# Nanobody substitutions against mouse group IIF secretory phospholipase A2

The site on mouse group IIF secretory phospholipase A2 (isoform X1) posed a mixed chemical problem: aromatic and aliphatic side chains lay among acidic residues, basic residues and a glycine-rich loop. Covering such a surface displaces water, so buried polar groups need new partners. All structures and binding effects here were predicted computationally, not measured.

Target sequence: MSLCHLMVTTAHSSLLNLKSMVEAITHRNSILSFVGYGCYCGLGGRGHPMDEVDWCCHAHDCCYEKLFEQGCRPYVDHYDHRIENGTMIVCTELNETECDKQTCECDKSLTLCLKDHPYRNKYRGYFNVYCQGPTPNCSIYDPYPEEVTCGHGLPATPVST

Starting nanobody: QVQLVESGGGVVQPGRSLRLSCAASGSTSGILQTGWYRQAPGKQRELVASILIKRGGTNYADSVKGRFTISRDNSKNTMYLQMNSLKPEDTAVYYCYAEGLEDLDGGDFEVEEYWGQGTQVTVSS

Modelled complex:
């Protein structure tokens, strides 16, 4: 055990929470199955999402960015959750801070999105160099983008489930 | 493992500018976010500015908004803090910080926090 490691960190990451949630609901190992999927699942983040799973990950990236801009630490904040009946995700009352509550909700939304859409092996391990086209703006997920509106009604983008 | 090395600190007069640099080395491909903290004598360490690697979102302490700008040069694995309109209250040791993914045995991973050794910034006549 290195003294330098003792100085670095003892934090448990919320990514372990996410891994547990995803595996319980989708029955897939989140590290092996989704890391590197498409253009947005894992560390990548550019171009047009490849499919519905990739869109789930884009939305999750935006969810985390919003938390980050509020001063939360979504990669390291802990939250409490449980899985009921193998299908229901509960972000529990033990989540005392708004950051913990919202990080749990970001992860819940991703997990349910991943469950609802087909996994395509051709996008597993997708190289980011092939991710082309405009990167969708996170504002497409805002509840009041614009109420904006400009008076026209809802955008036609497929961001909604 | 990630190693962070700061540079660019010094002594400057109020109203002047400094630019801090943080060079990252080692297993840098897993860095999720990076930033700057500072600690003045007798005070707790506080966030100054941070930036998400993946989407570029930033977060600034209220005391530095409009005066400080965080940025990255992806080609050099280097992060910068441009500090304009410096005040005596900005005097502190500034630490580079990163959160990065580290593999655990068995295909799991964890987020680790990395810190530089710090660079002194002193704002005084």
């Amino acid at each position: 055990m290195s003294l330098c490691h003792l100085m670095v960190t003892t934090a448990h990451s919320s990514l372990l929470n996410l891994k547990s949630m995803v595996e319980a609901i989708t029955h897939r190992n989140s590290i092996l199955s989704f890391v590197g999927y498409g253009c947005y699942c894992g560390l990548g983040g550019r171009g047009h999402p490849m499919d519905e799973v990739d869109w789930c990950c884009h939305a999750h990236d935006c969810c985390y960015e919003k938390l980050f801009e509020q001063g939360c630490r979504p990669y390291v904040d802990h939250y409490d959750h449980r899985i009921e009946n193998g299908t229901m995700i509960v972000c529990t009352e033990l989540n005392e801070t708004e950051c913990d509550k919202q990080t749990c909700e970001c992860d819940k939304s991703l997990t349910l999105c991943l469950k609802d859409h087909p996994y395509r092996n051709k996008y597993r391990g997708y190289f980011n160099v092939y991710c082309q086209g405009p990167t969708p703006n996170c504002s497409i997920y805002d509840p009041y983008p614009e109420e904006v509106t400009c008076g026209h009604g809802l955008p036609a983008t497929p961001v909604s489930t | 493992q990630v190693q962070l090395v700061e540079s660019g600190g010094g002594v400057v007069q109020p109203g002047r500018s400094l630019r801090l640099s943080c060079a990252a080395s080692g297993s840098t491909s897993g860095i999720l976010q990076t930033g700057w903290y500072r600690q003045a004598p007798g005070k707790q360490r506080e966030l100054v500015a941070s930036i998400l690697i993946k989407r570029g979102g930033t977060n600034y302490a209220d005391s530095v908004k409009g005066r400080f700008t965080i940025s990255r040069d992806n080609s050099k694995n280097t992060m910068y803090l441009q500090m304009n309109s410096l005040k005596p209250e900005d005097t502190a040791v500034y630490y580079c910080y990163a959160e990065g993914l580290e593999d655990l045995d068995g295909g799991d991973f964890e987020v680790e926090e990395y810190w530089g050794q710090g660079t002194q910034v002193t704002v005084s006549s």

Residues were numbered sequentially along each chain, not by an antibody scheme. Each variant was compared with its parent, the best design up to that point.

## F to H at position 109, E to W at position 113

In the binder's CDR3, F109 rested against target I31, and E113 formed a salt bridge with target R73. Computed binding fell sharply. No reliable pose emerged, leaving the lost charge pair as only one possible cause.

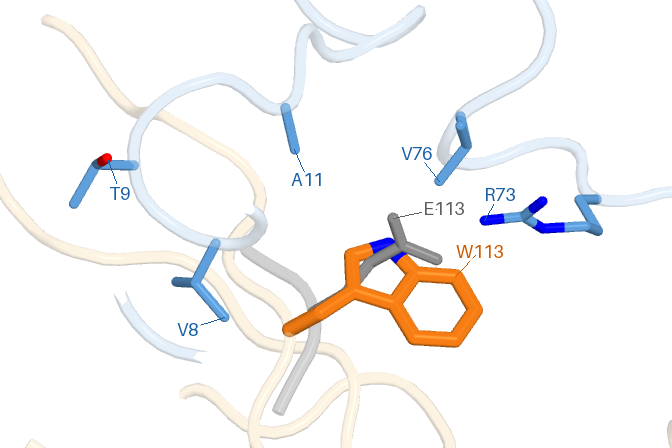
E to W at position 113 near target R73 and V76, with the old side chain gray, the new orange and target residues blue. Dashes in these pictures mark polar contacts in a single prediction; the text follows the consensus of the predictions, so the two can differ.

## F to L at position 109, E to Y at position 112

Binder F109 contacted target I31, while E112 had no stable partner. Computed binding hardly moved, and the parent was kept. L109 met target L32 and Y112 grazed target T10, suggesting that one nonpolar contact had replaced another.

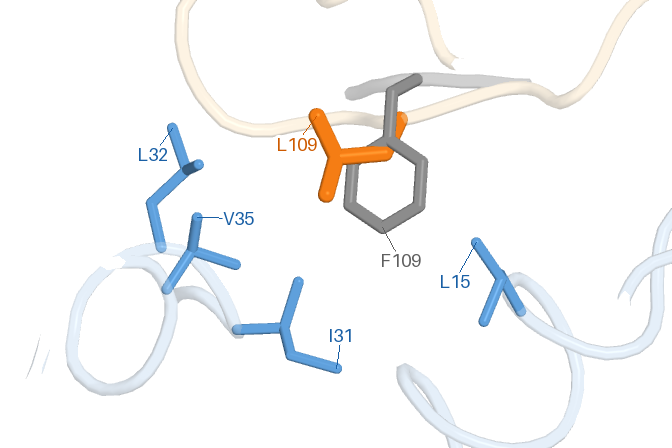
F to L at position 109, near target I31 and L32.

## S to T at position 50, Y to E at position 97

Binder S50 lay against target F68, and Y97 hydrogen-bonded to target R73. Computed binding dropped steeply, with no dependable pose. Although glutamate can pair with arginine, it may have lacked tyrosine's reach; T50 could also have contributed.

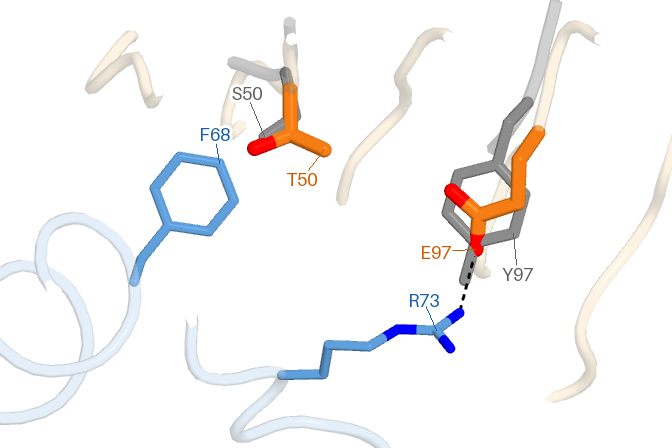
S to T at position 50 and Y to E at position 97, near target F68 and R73.

## L to R at position 32, K to L at position 54

Binder L32 touched target Y75. Binder K54 hydrogen-bonded to the backbone of target Y40, G42 and G44 and paired with D61. Computed binding went far down, and the variant could not be placed reliably. Adding charge beside a ring or removing it from a polar pocket may have been responsible.

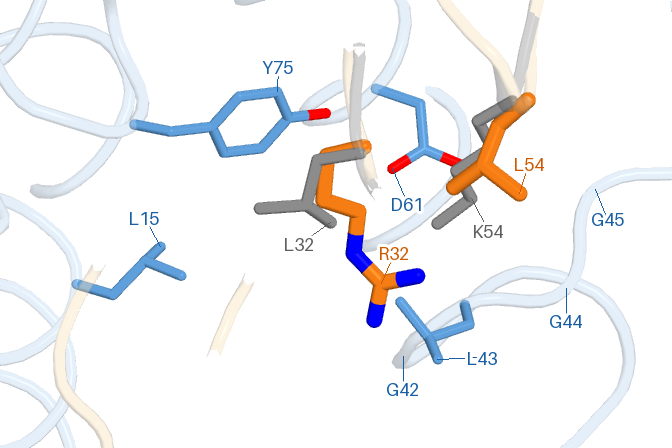
L to R at position 32 and K to L at position 54, overlaid on the parent's pose near target Y75 and D61.

## R to N at position 55, F to Q at position 109

Binder R55 formed a salt bridge with target E65 and contacted D61, C62 and C138; binder F109 touched target I31. Computed binding went down. N55 hydrogen-bonded to E65 and Q109 only brushed target L16, so both lost charge and lost packing were plausible causes.

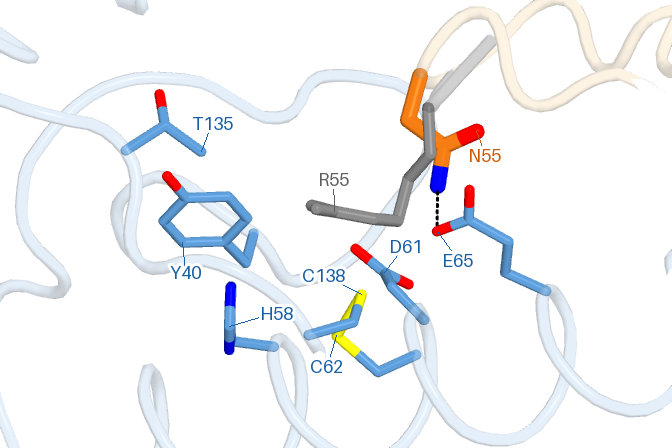
R to N at position 55, near target D61 and E65.

## G to A at position 57, G to N at position 107

In CDR2, the G57 backbone hydrogen-bonded to target E65; binder G107 had no lasting contact. Computed binding went up, and both substitutions were carried forward. A57 packed against target E65 and F68, while N107 skimmed target K19, N29 and L32. The added methyl group may have filled a gap, although neither substitution was tested alone.

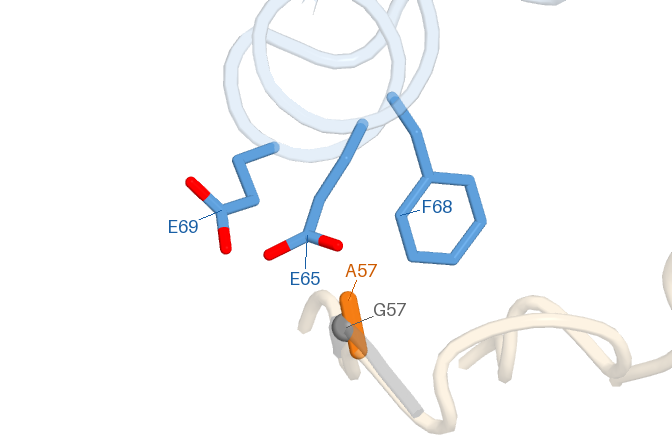
G to A at position 57, near target E65 and F68.

## K to H at position 54, N to S at position 107

Binder K54 engaged target D61 and the glycine-rich backbone, whereas N107 made only glancing contacts. Computed binding held level, and the parent stayed. H54 lay against target L43 and G44, and S107 grazed target K19. Binder R55 gained a salt bridge to target D61 and binder N59 reached target E69, perhaps offsetting lysine's missing bonds and lost contacts with target Y75 and C138.

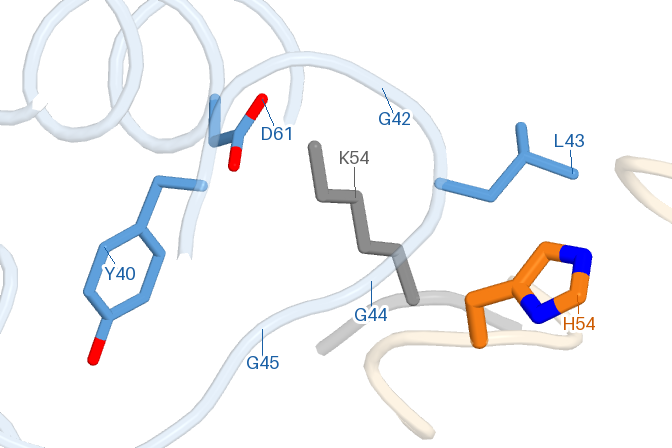
K to H at position 54, near target L43, G44 and D61.

## S to N at position 29, F to L at position 109

Binder S29 brushed target L43, and F109 rested on target I31. Computed binding was essentially unchanged, so neither substitution was kept. N29 remained peripheral, while L109 contacted target L15 and I31, apparently an adequate replacement for the ring.

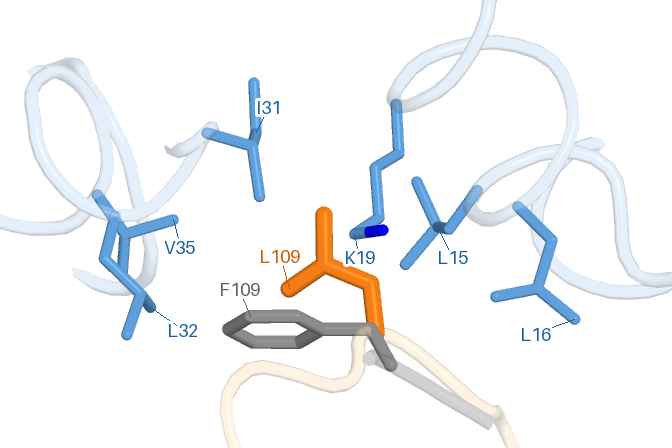
F to L at position 109, near target L15 and I31.

## S to T at position 50, E to I at position 113

Binder S50 touched target F68, and E113 paired with target R73. This variant lowered computed binding. T50 still met F68, but I113 scarcely reached target A11 and R73, making the lost salt bridge the likelier cause.

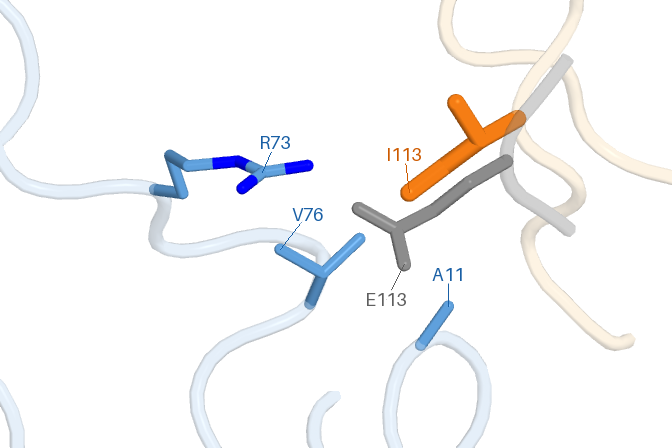
E to I at position 113, near target A11 and R73.

## T to H at position 58, F to S at position 109

Binder T58 grazed target F68, while F109 contacted target I31. Computed binding declined. H58 stayed marginal and S109 met target L15; binder N59 gained a hydrogen bond to the F68 backbone, while R55 lost target C138. Small, polar serine probably covered the nonpolar patch poorly.

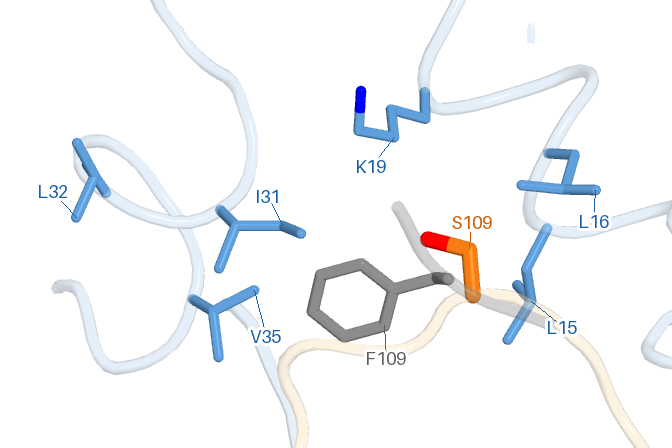
F to S at position 109, near target L15 and I31.

## Q to L at position 33, L to M at position 52

Q33 in CDR1 touched target F68, and L52 in CDR2 touched target E65, F68 and Y75. Computed binding rose, making this variant the parent. Both new residues contacted F68 and Y75, and M52 also reached target Y64. Together, nonpolar leucine and flexible methionine likely fitted the aromatic cluster more closely.

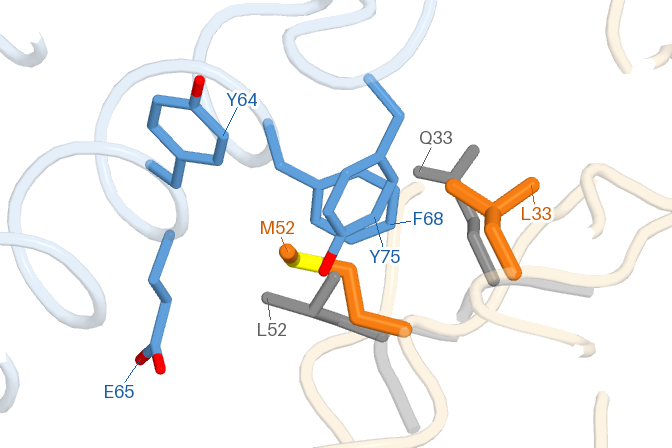
Q to L at position 33 and L to M at position 52, near target Y64, F68 and Y75.

## T to L at position 34, E to D at position 110

Binder T34 had no stable target contact, and E110 skimmed target A11. Computed binding stayed level, and the parent was retained. L34 remained unengaged. The shorter D110 hydrogen-bonded to target S13 and contacted L16, without evident benefit.

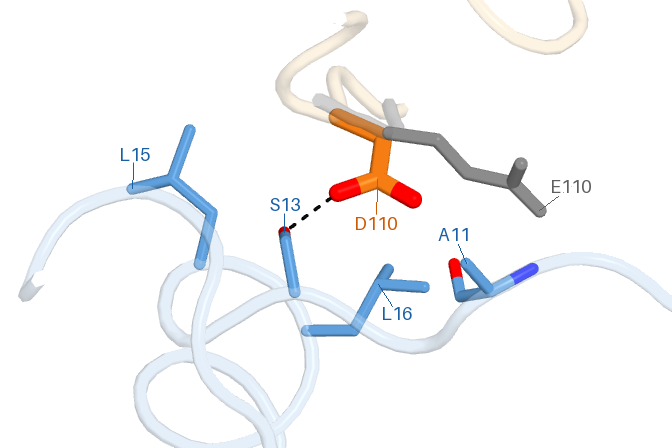
E to D at position 110, near target S13 and L16.

## F to L at position 109, E to D at position 110

In this parent, F109 covered target L15, K19 and I31, while E110 grazed target A11. Little changed in computed binding, and neither substitution was adopted. L109 kept L15 and I31, and D110 met target L16, possibly balancing the loss of K19.

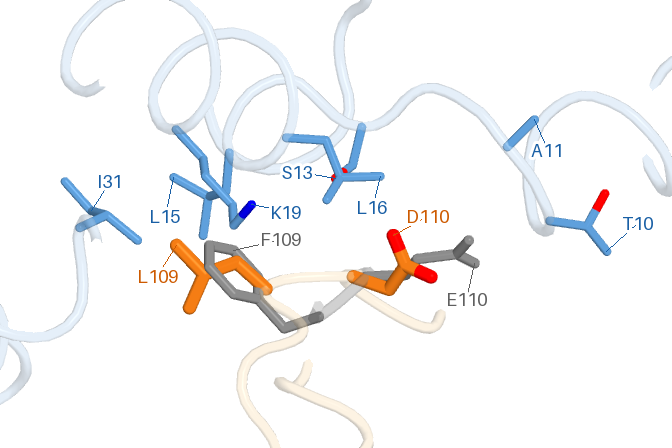
F to L at position 109 and E to D at position 110, near target L15, L16 and I31.

## G to P at position 106, E to D at position 110

Binder G106 lacked a steady partner, and E110 lightly touched target A11. Computed binding was again similar, leaving the parent in place. P106 rested on target I31 and L32, and D110 on target L16. The added contacts did not explain the flat result.

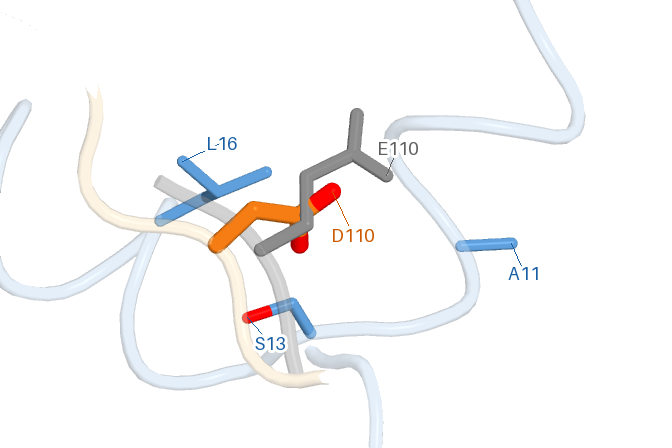
E to D at position 110, near target A11, S13 and L16.

## F to L at position 109, E to F at position 112

Binder F109 contacted target L15, K19 and I31; E112 had no consistent partner. The pair left computed binding about where it was and was not kept. L109 retained only I31, while F112 reached target T10, perhaps an even trade.

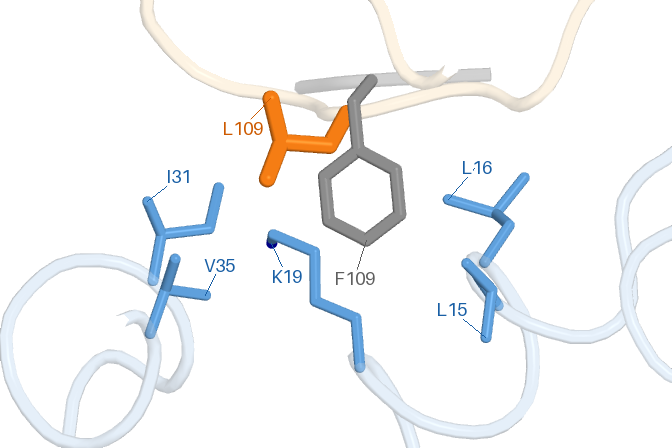
F to L at position 109, near target L15, K19 and I31.

## M to I at position 52, R to L at position 55

Binder M52 spanned target Y64, F68 and Y75, and R55 paired with target E65. A large fall in computed binding followed. I52 lost Y64, L55 lay against target D61 and C62, and binder K54 lost its packing against target G44. Leucine probably suited the acidic surface poorly, and branched isoleucine may have added to the cost.

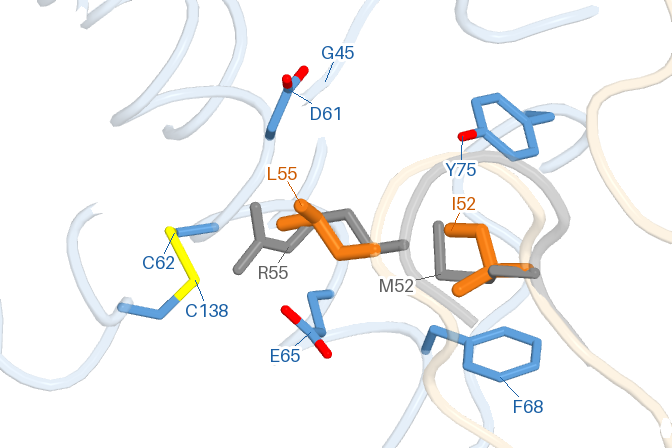
M to I at position 52 and R to L at position 55, near target D61, E65 and F68.

## L to S at position 32, L to Y at position 33

Both binder leucines contacted target Y75, and L33 also met target F68. Computed binding went down steeply. Without a trustworthy pose, lost nonpolar cover from S32 and crowding by Y33 remained conjectures.

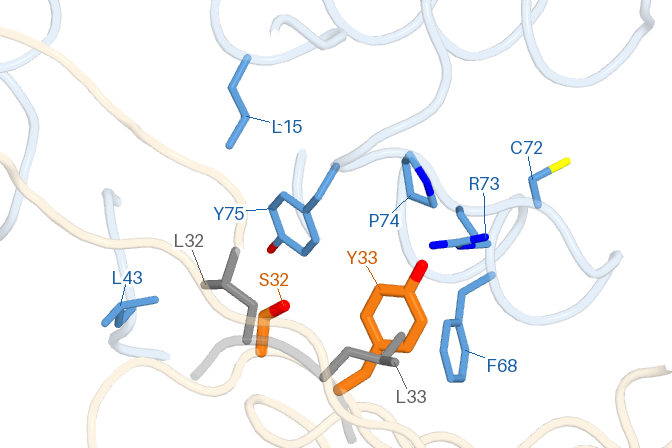
L to S at position 32 and L to Y at position 33, near target F68 and Y75.

## L to Y at position 32, N to Q at position 107

Binder L32 sat against target Y75, while N107 brushed target I31. Computed binding fell far below the parent's, and the pose was uncertain. Because position 107 was peripheral, tyrosine's bulk at position 32 seemed the likelier cause.

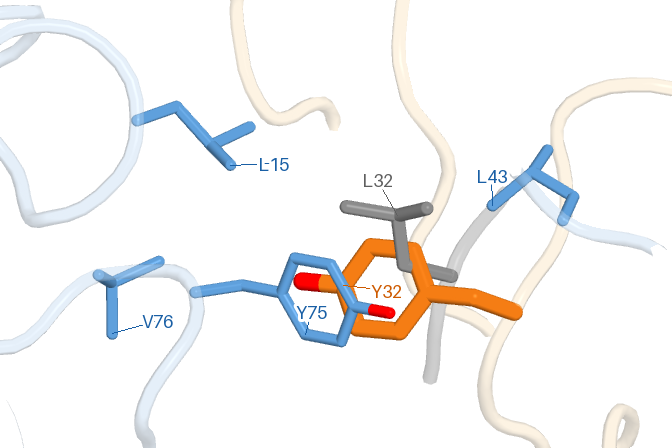
L to Y at position 32, near target L15, L43 and Y75.

## The final design and the target's preferences

The best design combined G to A at position 57, G to N at position 107, Q to L at position 33 and L to M at position 52. Its computed binding was higher than the starting nanobody's, and its interface was predicted with moderate confidence.

Final sequence: QVQLVESGGGVVQPGRSLRLSCAASGSTSGILLTGWYRQAPGKQRELVASIMIKRGATNYADSVKGRFTISRDNSKNTMYLQMNSLKPEDTAVYYCYAEGLEDLDGNDFEVEEYWGQGTQVTVSS

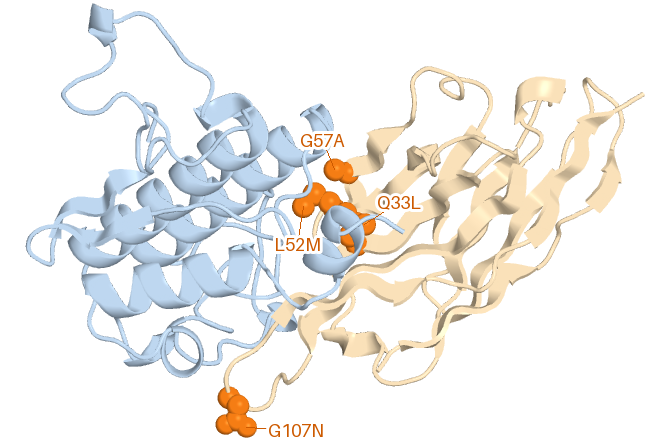
The final complex, with the target pale blue, the binder pale orange and substituted side chains as orange spheres.

The predictions favored nonpolar cover of target Y64, F68 and Y75 by binder L32, L33, M52 and A57. Polar partners flanked this core: binder K54 and R55 faced target D61 and E65, while binder Y97, E99 and E113 engaged target R73. Histidine was tolerated at position 54 in one variant, and position 109 accepted phenylalanine or leucine near target L15 and I31. Extra contacts from binder positions 106, 110 and 112 brought no clear predicted gain.

The predictions disfavored variants with charged, small polar or aromatic residues at binder position 32, tyrosine at 33, glutamate at 97, polar residues at 109, or uncharged residues at 55 or 113. Because substitutions came in pairs, these single-position preferences remained inferences.